# Side-chain requirements of a nanobody against a helix-turn-helix protein

The starting design was a 124-residue nanobody with no reliably predicted position on its target, a helix-turn-helix domain-containing protein from Hyphomicrobiales. All structures and effects on binding came from a structure prediction model, and none was measured.

Target sequence: MTIDIDDMLGMAPAKKRRKARSSRGPLHDLLTQALPDFMHARDGVCDLDRLAEKLDMTRQGVYKWFKPGRANRIPAKQVEEIVKLSANQRKRGREFVPATREDFWQFLS

Starting nanobody: QVQLVESGGGLVQAGGSLTLSCVASGRTFRLLTFGWFRQAPGKEREFVAAIRRSDGSTNYADSVKGRFTISRDDAKNTVYLQMNSLKPEETAVYYCAALFSPDITADEDRYAYWGQGTQVTVSS

Computed backbone of the complex, before any changes:
């Protein structure tokens, strides 16, 4: 057992707590389920920065899928790439099911 | 492909009981948190109840606590809403909804998949 000192200050080196990322909505929830290789282990949601890098997109390009007023919309081109990525995920939990294009229908821009 | 089909709606007298069913198709039932919402004519859709994937914990709108029960049967890929002591103001179209998150939430914007709805009419 490693010493658990995250909340115990004064006797151990101070740890800088990082704010956990949370889901940005139903498209983000679907991406999280579809892409376990891209899941941020602490946050439990798909790491959109890593996804942007994999898709050869800017961070802003991916994050605009979640902007207020246009929330949870993604172009069909990116859906096709994500479906390919989902089919090739290696970190498959017991309940993993590869995503299909039909899972994204309600999110198409 | 998540598809949701509600059934069990109908006409019932005030004070009566009714059970709604929501059958989910596809291979993903166990990965889904489910909710029930309702929409009366001319009103906004409102949260009724939700049931978390995996541990089955529940959350209810205050207006239905103690009278409505949400449950799930993973073997039948079905979610239920048992409605007791129904009131005329609970006349509405009832919708089953689902999301791929362990979060239990009343926020309809979190739910990605929706059924077509089933009509419940409570007569006085």
């Amino acid at each position: 057992m490693t010493i658990d000192i995250d909340d115990m200050l004064g006797m151990a080196p101070a740890k800088k707590r990082r704010k956990a990322r949370s889901s940005r909505g139903p498209l983000h929830d679907l991406l999280t389920q579809a892409l376990p290789d891209f899941m941020h282990a602490r946050d439990g949601v798909c790491d959109l920065d890593r996804l942007a890098e994999k898709l050869d997109m800017t961070r802003q390009g991916v994050y605009k899928w979640f902007k207020p007023g246009r929330a949870n919309r993604i172009p069909a081109k990116q859906v096709e790439e994500i479906v390919k990525l989902s089919a090739n995920q290696r970190k498959r939990g017991r309940e993993f099911v590869p995503a299909t294009r039909e899972d994204f229908w309600q999110f198409l821009s | 492909q998540v598809q949701l089909v509600e059934s069990g709606g109908g006409l019932v007298q005030a004070g009566g009981s009714l059970t709604l069913s929501c059958v989910a198709s596809g291979r993903t039932f166990r990965l889904l948190t489910f909710g029930w919402f309702r929409q009366a004519p001319g009103k906004e859709r409102e949260f009724v109840a939700a049931i978390r994937r995996s541990d089955g914990s529940t959350n209810y709108a205050d207006s239905v606590k103690g009278r409505f029960t949400i449950s799930r049967d993973d073997a039948k890929n079905t979610v239920y809403l048992q409605m007791n002591s129904l009131k005329p103001e609970e006349t509405a179209v009832y919708y089953c909804a689902a999301l791929f998150s362990p979060d239990i939430t009343a926020d309809e914007d979190r739910y990605a998949y929706w059924g077509q709805g089933t009509q419940v009419t409570v007569s006085s």

Each variant was made from the best design so far, the current lead, and compared with it. Replacements were always in the binder, and numbering runs sequentially along each chain, without an antibody scheme.

## CDR3 and the target surface

The first variant combined F to L at position 100 with Y to N at position 111, both in CDR3, where no contacts could yet be assigned. Under these replacements, predicted affinity went down. The variant also lacked a dependable pose, leaving the loss unexplained.

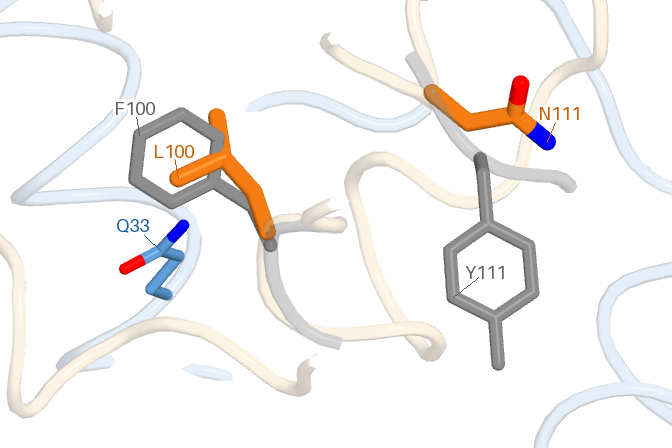
F to L at position 100 and Y to N at 111 are overlaid on the variant's pose with target Q33, with old side chains gray, new ones orange and target residues blue. These views use one predicted model apiece and draw its polar contacts as dashes; the text follows the consensus of the predictions, so the two can differ.

Next came L to A at position 99, whose partners were likewise unknown. The alanine form was predicted to perform better than the starting design and became the current lead. The binder now had a definite pose, although its A99 made no consistent target contact. Removing bulk may have helped CDR3 settle.

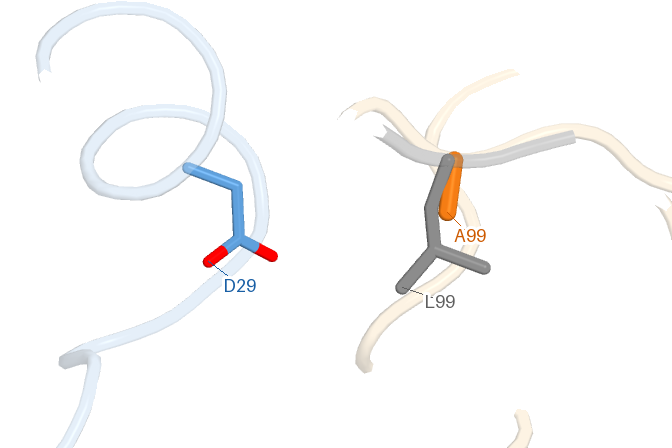
L to A at position 99 is shown with target D29.

S to H at position 101 was paired with A to Y at position 112. The serine had grazed target D29, and the alanine target P26, Q106 and F107. Modelled binding was far weaker than in the current lead, and the pose became uncertain. Either larger side chain may have crowded the interface.

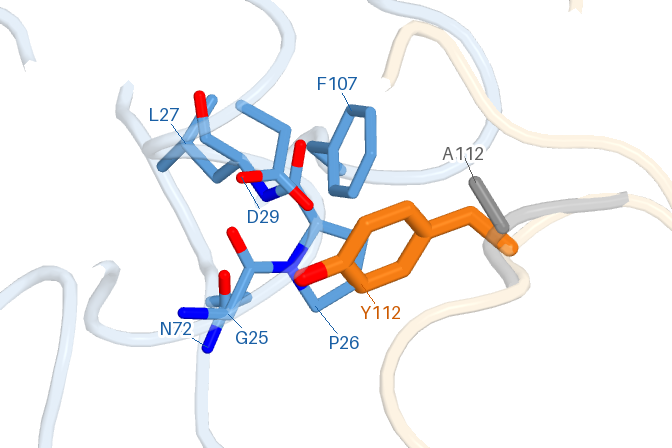
A to Y at position 112 is overlaid on the lead's pose with target P26, N72 and F107.

## CDR1 and CDR3 across the interface

L to F at position 31, in CDR1, accompanied D to E at position 109. The leucine had rested against target Q33, E95 and V97, while the aspartate brushed target P26. The prediction suggested no real difference in affinity, and the lead was kept. In a shifted pose, binder F31 still lay against target E95 and V97, and binder E109 still reached target P26, consistent with both replacements preserving their general chemistry.

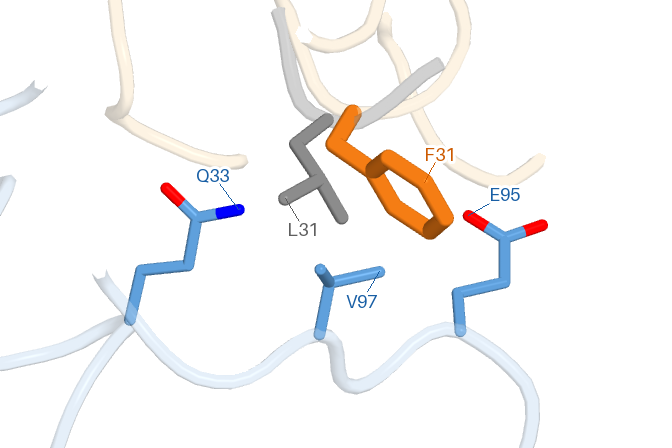
L to F at position 31 is shown with target Q33, E95 and V97.

Another variant carried R to L at position 27 and F to L at position 100. The arginine had lightly touched target V97 and T100, and the phenylalanine had packed against target D29 and L30. This was a far worse predicted binder than the current lead, with no reliable pose. Losing a positive charge in CDR1 may have mattered, but the two effects could not be separated.

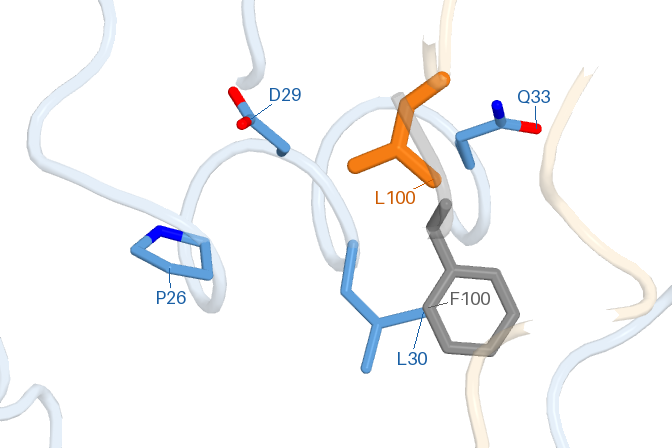
F to L at position 100 is shown with target P26, D29, L30 and Q33.

D to E at position 109 returned alongside R to Q at position 110. The aspartate had skimmed target P26, and the arginine had formed a salt bridge with target D29. Under this pair, computed affinity fell sharply, and the binder could no longer be placed. Because glutamate had been tolerated in an earlier pairing, the likelier cause was that neutral glutamine left target D29 without a charged partner.

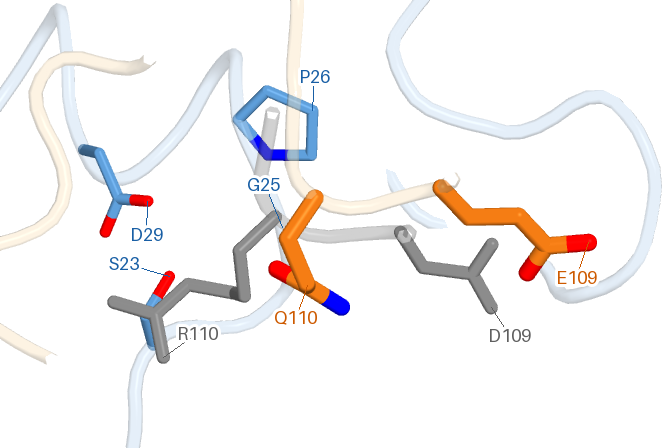
D to E at position 109 and R to Q at 110 appear with target S23, P26 and D29.

F to R at position 100 was combined with Y to F at position 113. The phenylalanine had covered target D29 and L30, while the tyrosine had hydrogen-bonded to the backbone of target D103 and leaned on target Q106. This form performed far worse than the current lead in the model and had no settled pose. A charge at a packing site and the loss of the tyrosine hydroxyl were both plausible causes.

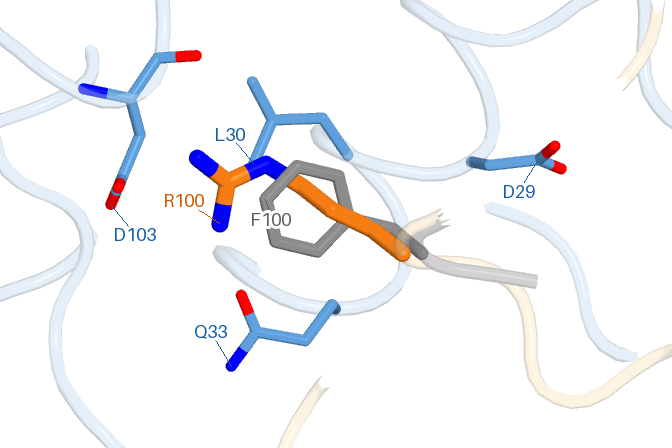
F to R at position 100 is overlaid on the lead's pose with target D29, L30 and Q33.

F to S at position 29 and A to R at position 99 altered two residues without persistent target contacts. Predicted binding was far stronger than in the current lead, and both replacements were carried forward.

The pose shifted, with binder S29 grazing target V97 and binder R99 taking over from R110 as the salt-bridge partner of target D29. In CDR1, R27 gained a salt bridge to target D103 and R30 gained backbone and side-chain hydrogen bonding to target Q33, while binder L31 left target E95 and V97. This polar network probably outweighed the lost packing, although neither replacement could be credited alone.

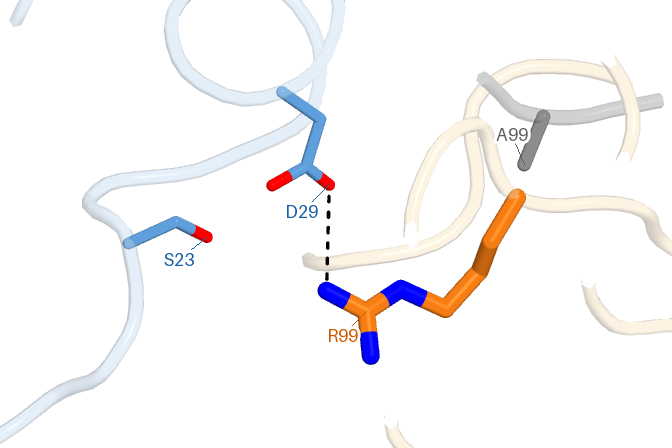
A to R at position 99 is shown with target S23 and D29.

## CDR3 beside target P26 and D29

F to E at position 100 replaced a residue that had packed against target D29, L30 and F107 and made a backbone hydrogen bond to target Q33. The prediction pointed to a large loss in affinity, and no trustworthy pose remained. A carboxylate was presumably ill suited to a partly hydrophobic site beside an aspartate.

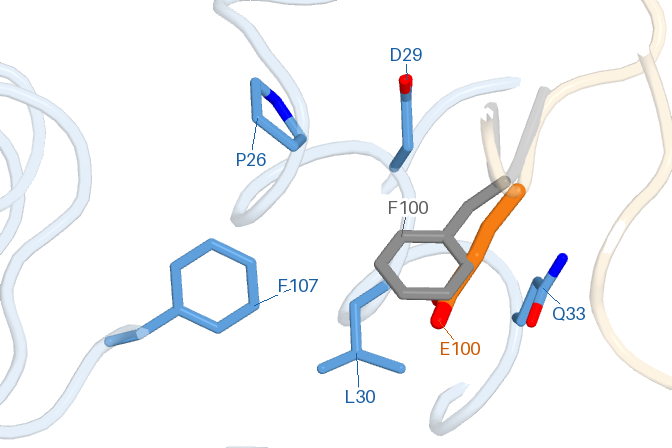
F to E at position 100 is overlaid on the lead's pose with target D29, L30 and F107.

R to G at position 110 removed a side chain that now only skirted target S23, R24, G25, P26 and D29. The variant was about as good a predicted binder as the current lead, which was retained. Glycine kept faint contact with target P26 and D29. The arginine was apparently dispensable once binder R99 supplied the salt bridge.

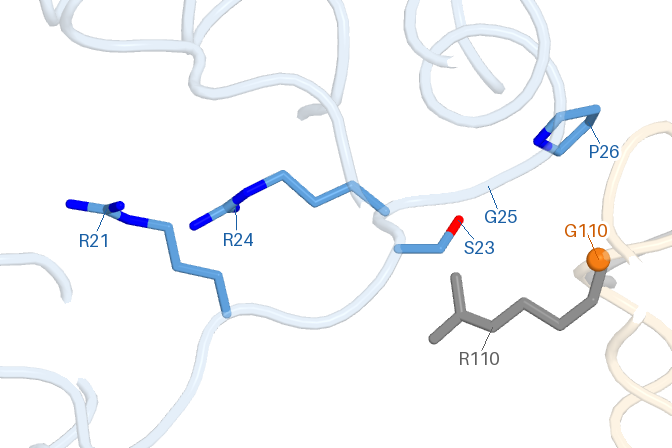
R to G at position 110 is shown with target S23, R24, G25 and P26.

R to Q at position 110 was then joined to A to F at position 112. The arginine had lain loosely along the same stretch, and the alanine just reached target P26 and Q106. Under these replacements, expected affinity dropped steeply and the pose was undefined. Since position 110 had tolerated losing its side chain, bulk at 112 seemed the more probable cause.

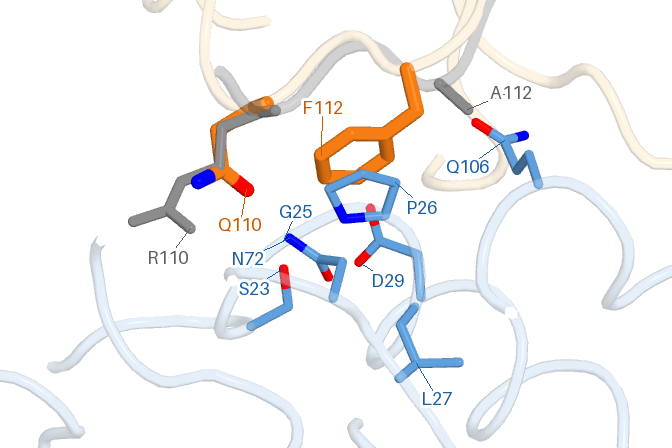
R to Q at position 110 and A to F at 112 are overlaid on the lead's pose with target P26, D29 and Q106.

D to E at position 109 and R to P at position 110 changed neighbours that both lightly touched target P26. This form was predicted to perform worse than the current lead. Both new residues still brushed that proline. Binder Y113 gained a hydrogen bond to target Q106, but binder R30 lost its packing against target V97. The new proline may have constrained CDR3 enough to disturb contacts elsewhere.

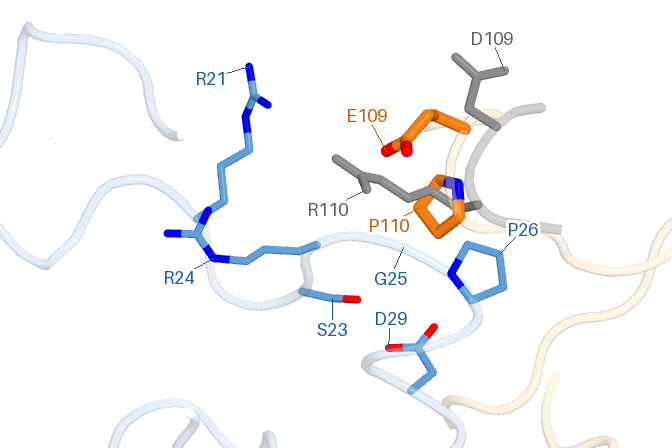
D to E at position 109 and R to P at 110 appear with target S23, P26 and D29.

## The surface around target Q33 and D103

R to S at position 30 replaced a well-connected CDR1 residue. The arginine had packed against target L30, Q33, V97 and D103, hydrogen-bonded to Q33 and the backbone of V97 and P98, and formed a salt bridge with D103. Computed binding was far weaker than in the current lead. Serine kept only the backbone hydrogen bond to target Q33, and a shift in pose brought binder Q1 against target W105. Serine probably lacked the reach and charge to span this site.

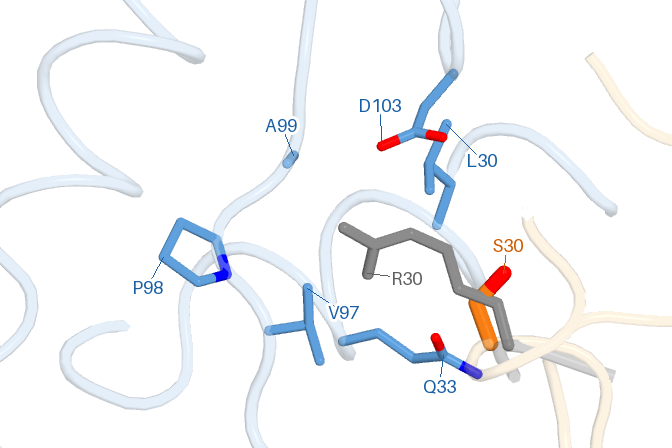
R to S at position 30 is shown with target Q33, V97, P98 and D103.

S to Q at position 29 came with A to R at position 112. The serine had made glancing contact with target V97, and the alanine with target P26 and Q106. The model indicated a large loss in affinity and gave no secure pose. This again suggested limited room at 112, although the glutamine could have contributed.

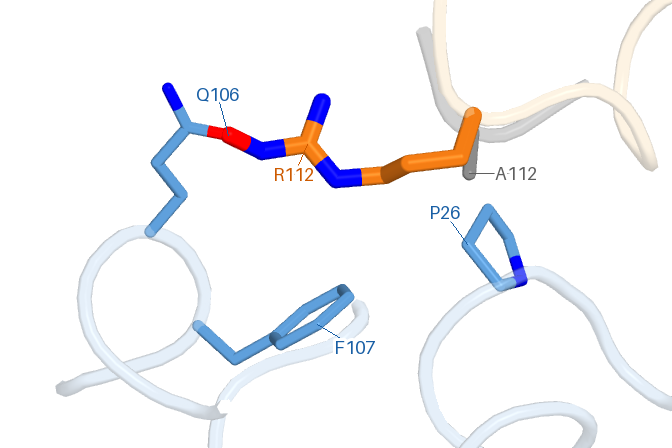
A to R at position 112 is shown with target P26, Q106 and F107.

F to H at position 100 was paired with Y to F at position 111. The original phenylalanine had sat against target D29, L30 and F107, and the tyrosine grazed target P26. The variant was a far worse predicted binder than the current lead.

Histidine retained most of the contacts and added packing and hydrogen bonding with target Q33, but lost target F107. Binder F111 still grazed target P26, binder Y113 gained packing against target Q106, and binder R30 lost a hydrogen bond to target Q33. The polar histidine may have competed with that arginine for the glutamine.

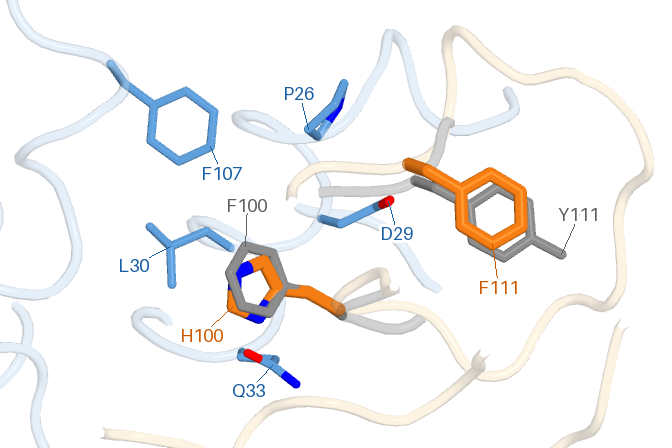
F to H at position 100 and Y to F at 111 appear with target P26, L30, Q33 and F107.

## The target helix and neighbouring loops

F to L at position 100 was combined with R to Y at position 110. The phenylalanine had contacted target D29, L30, Q33 and F107, while the arginine ran loosely past the loop at target S23. Under this pair, predicted affinity went up, and the variant became the current lead.

Leucine lost target F107 but preserved the packing against D29 and L30 and the backbone hydrogen bond to Q33. Tyrosine lay against target S23 and G25 and hydrogen-bonded to the S23 backbone, a plausible fit for a flat ring with a hydroxyl. Neither effect was isolated, but leucine's earlier setbacks may have reflected its partner replacements or the earlier leads.

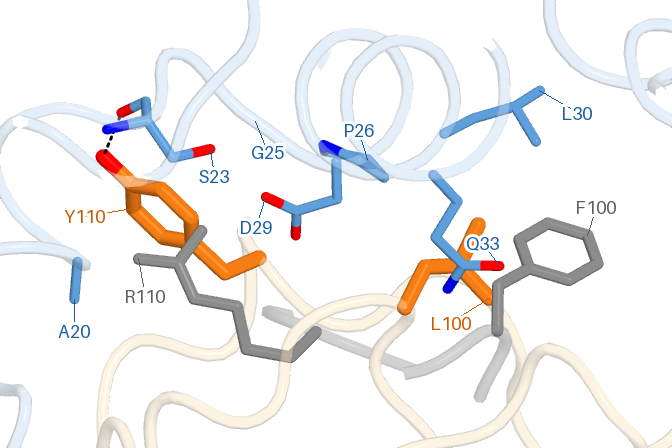
F to L at position 100 and R to Y at 110 appear with target S23, G25, D29 and L30.

R to V at position 52, in CDR2, accompanied L to P at position 100. The arginine had no stable target contact, whereas the leucine engaged target D29, L30 and Q33. This form was predicted to perform far worse than the current lead. Valine stayed out of steady contact and proline kept leucine's contacts, but the pose moved and binder R30 lost its packing against target L30 and Q33. Proline may have reshaped CDR3, although an indirect effect of valine remained possible.

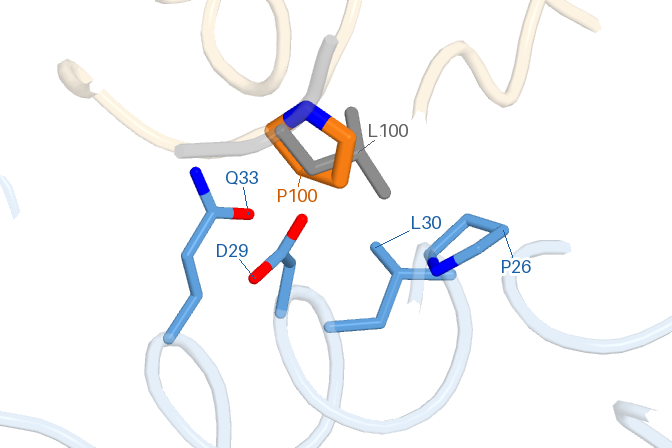
L to P at position 100 is shown with target P26, D29, L30 and Q33.

R to N at position 30 replaced the arginine linking target L30 and Q33 with V97, P98 and D103. Modelled binding was weaker than in the current lead. Asparagine packed against and hydrogen-bonded to target Q33 but lost the other partners. As the pose shifted, binder R27 exchanged its hydrogen bond to target T100 for packing against target V97 and a hydrogen bond to its backbone. Like serine, asparagine seemed unable to supply arginine's length and charge.

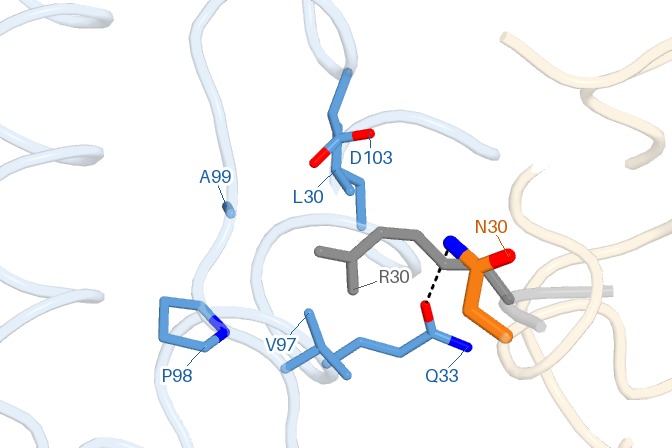
R to N at position 30 is shown with target Q33, V97, P98 and D103.

## The interface as a whole

The best design carried F to S at position 29, L to R at 99, F to L at 100 and R to Y at 110. It was predicted to bind far better than the starting design, with a confidently modelled interface.

Final nanobody: QVQLVESGGGLVQAGGSLTLSCVASGRTSRLLTFGWFRQAPGKEREFVAAIRRSDGSTNYADSVKGRFTISRDDAKNTVYLQMNSLKPEETAVYYCAARLSPDITADEDYYAYWGQGTQVTVSS

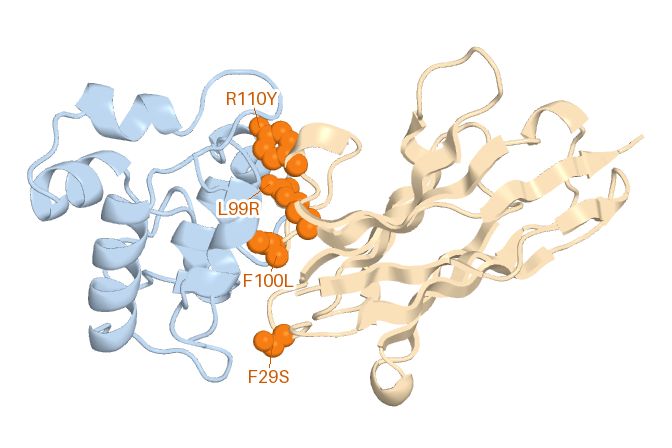
The final complex is shown with the target pale blue, the binder pale orange and side chains that differ from the start as orange spheres.

The predictions favored binder arginines facing the target's acidic residues: R27 and R30 at target D103, R99 at target D29, and R53 at target E95. The clearest case was position 30, where both shorter, neutral replacements lowered predicted affinity. Target R70 formed a salt bridge with binder E108 and packed against binder D109, although it also lay near the like charge of framework R45.

At position 100, the predictions favored a hydrophobic leucine or phenylalanine against target D29 and L30, with a backbone hydrogen bond to target Q33. With target D29 paired by binder R99, position 110 accommodated a tyrosine along target S23 and G25. Small residues remained at 101, against target D29, and at 112, which made a backbone hydrogen bond to target Q106.

The predictions argued most directly against shortening binder R30 or placing glutamate at 100. Less certainly, because the evidence came from paired replacements, they disfavored arginine, histidine or proline at 100, proline at 110, bulk at 112, and leaving target D29 without a positive partner.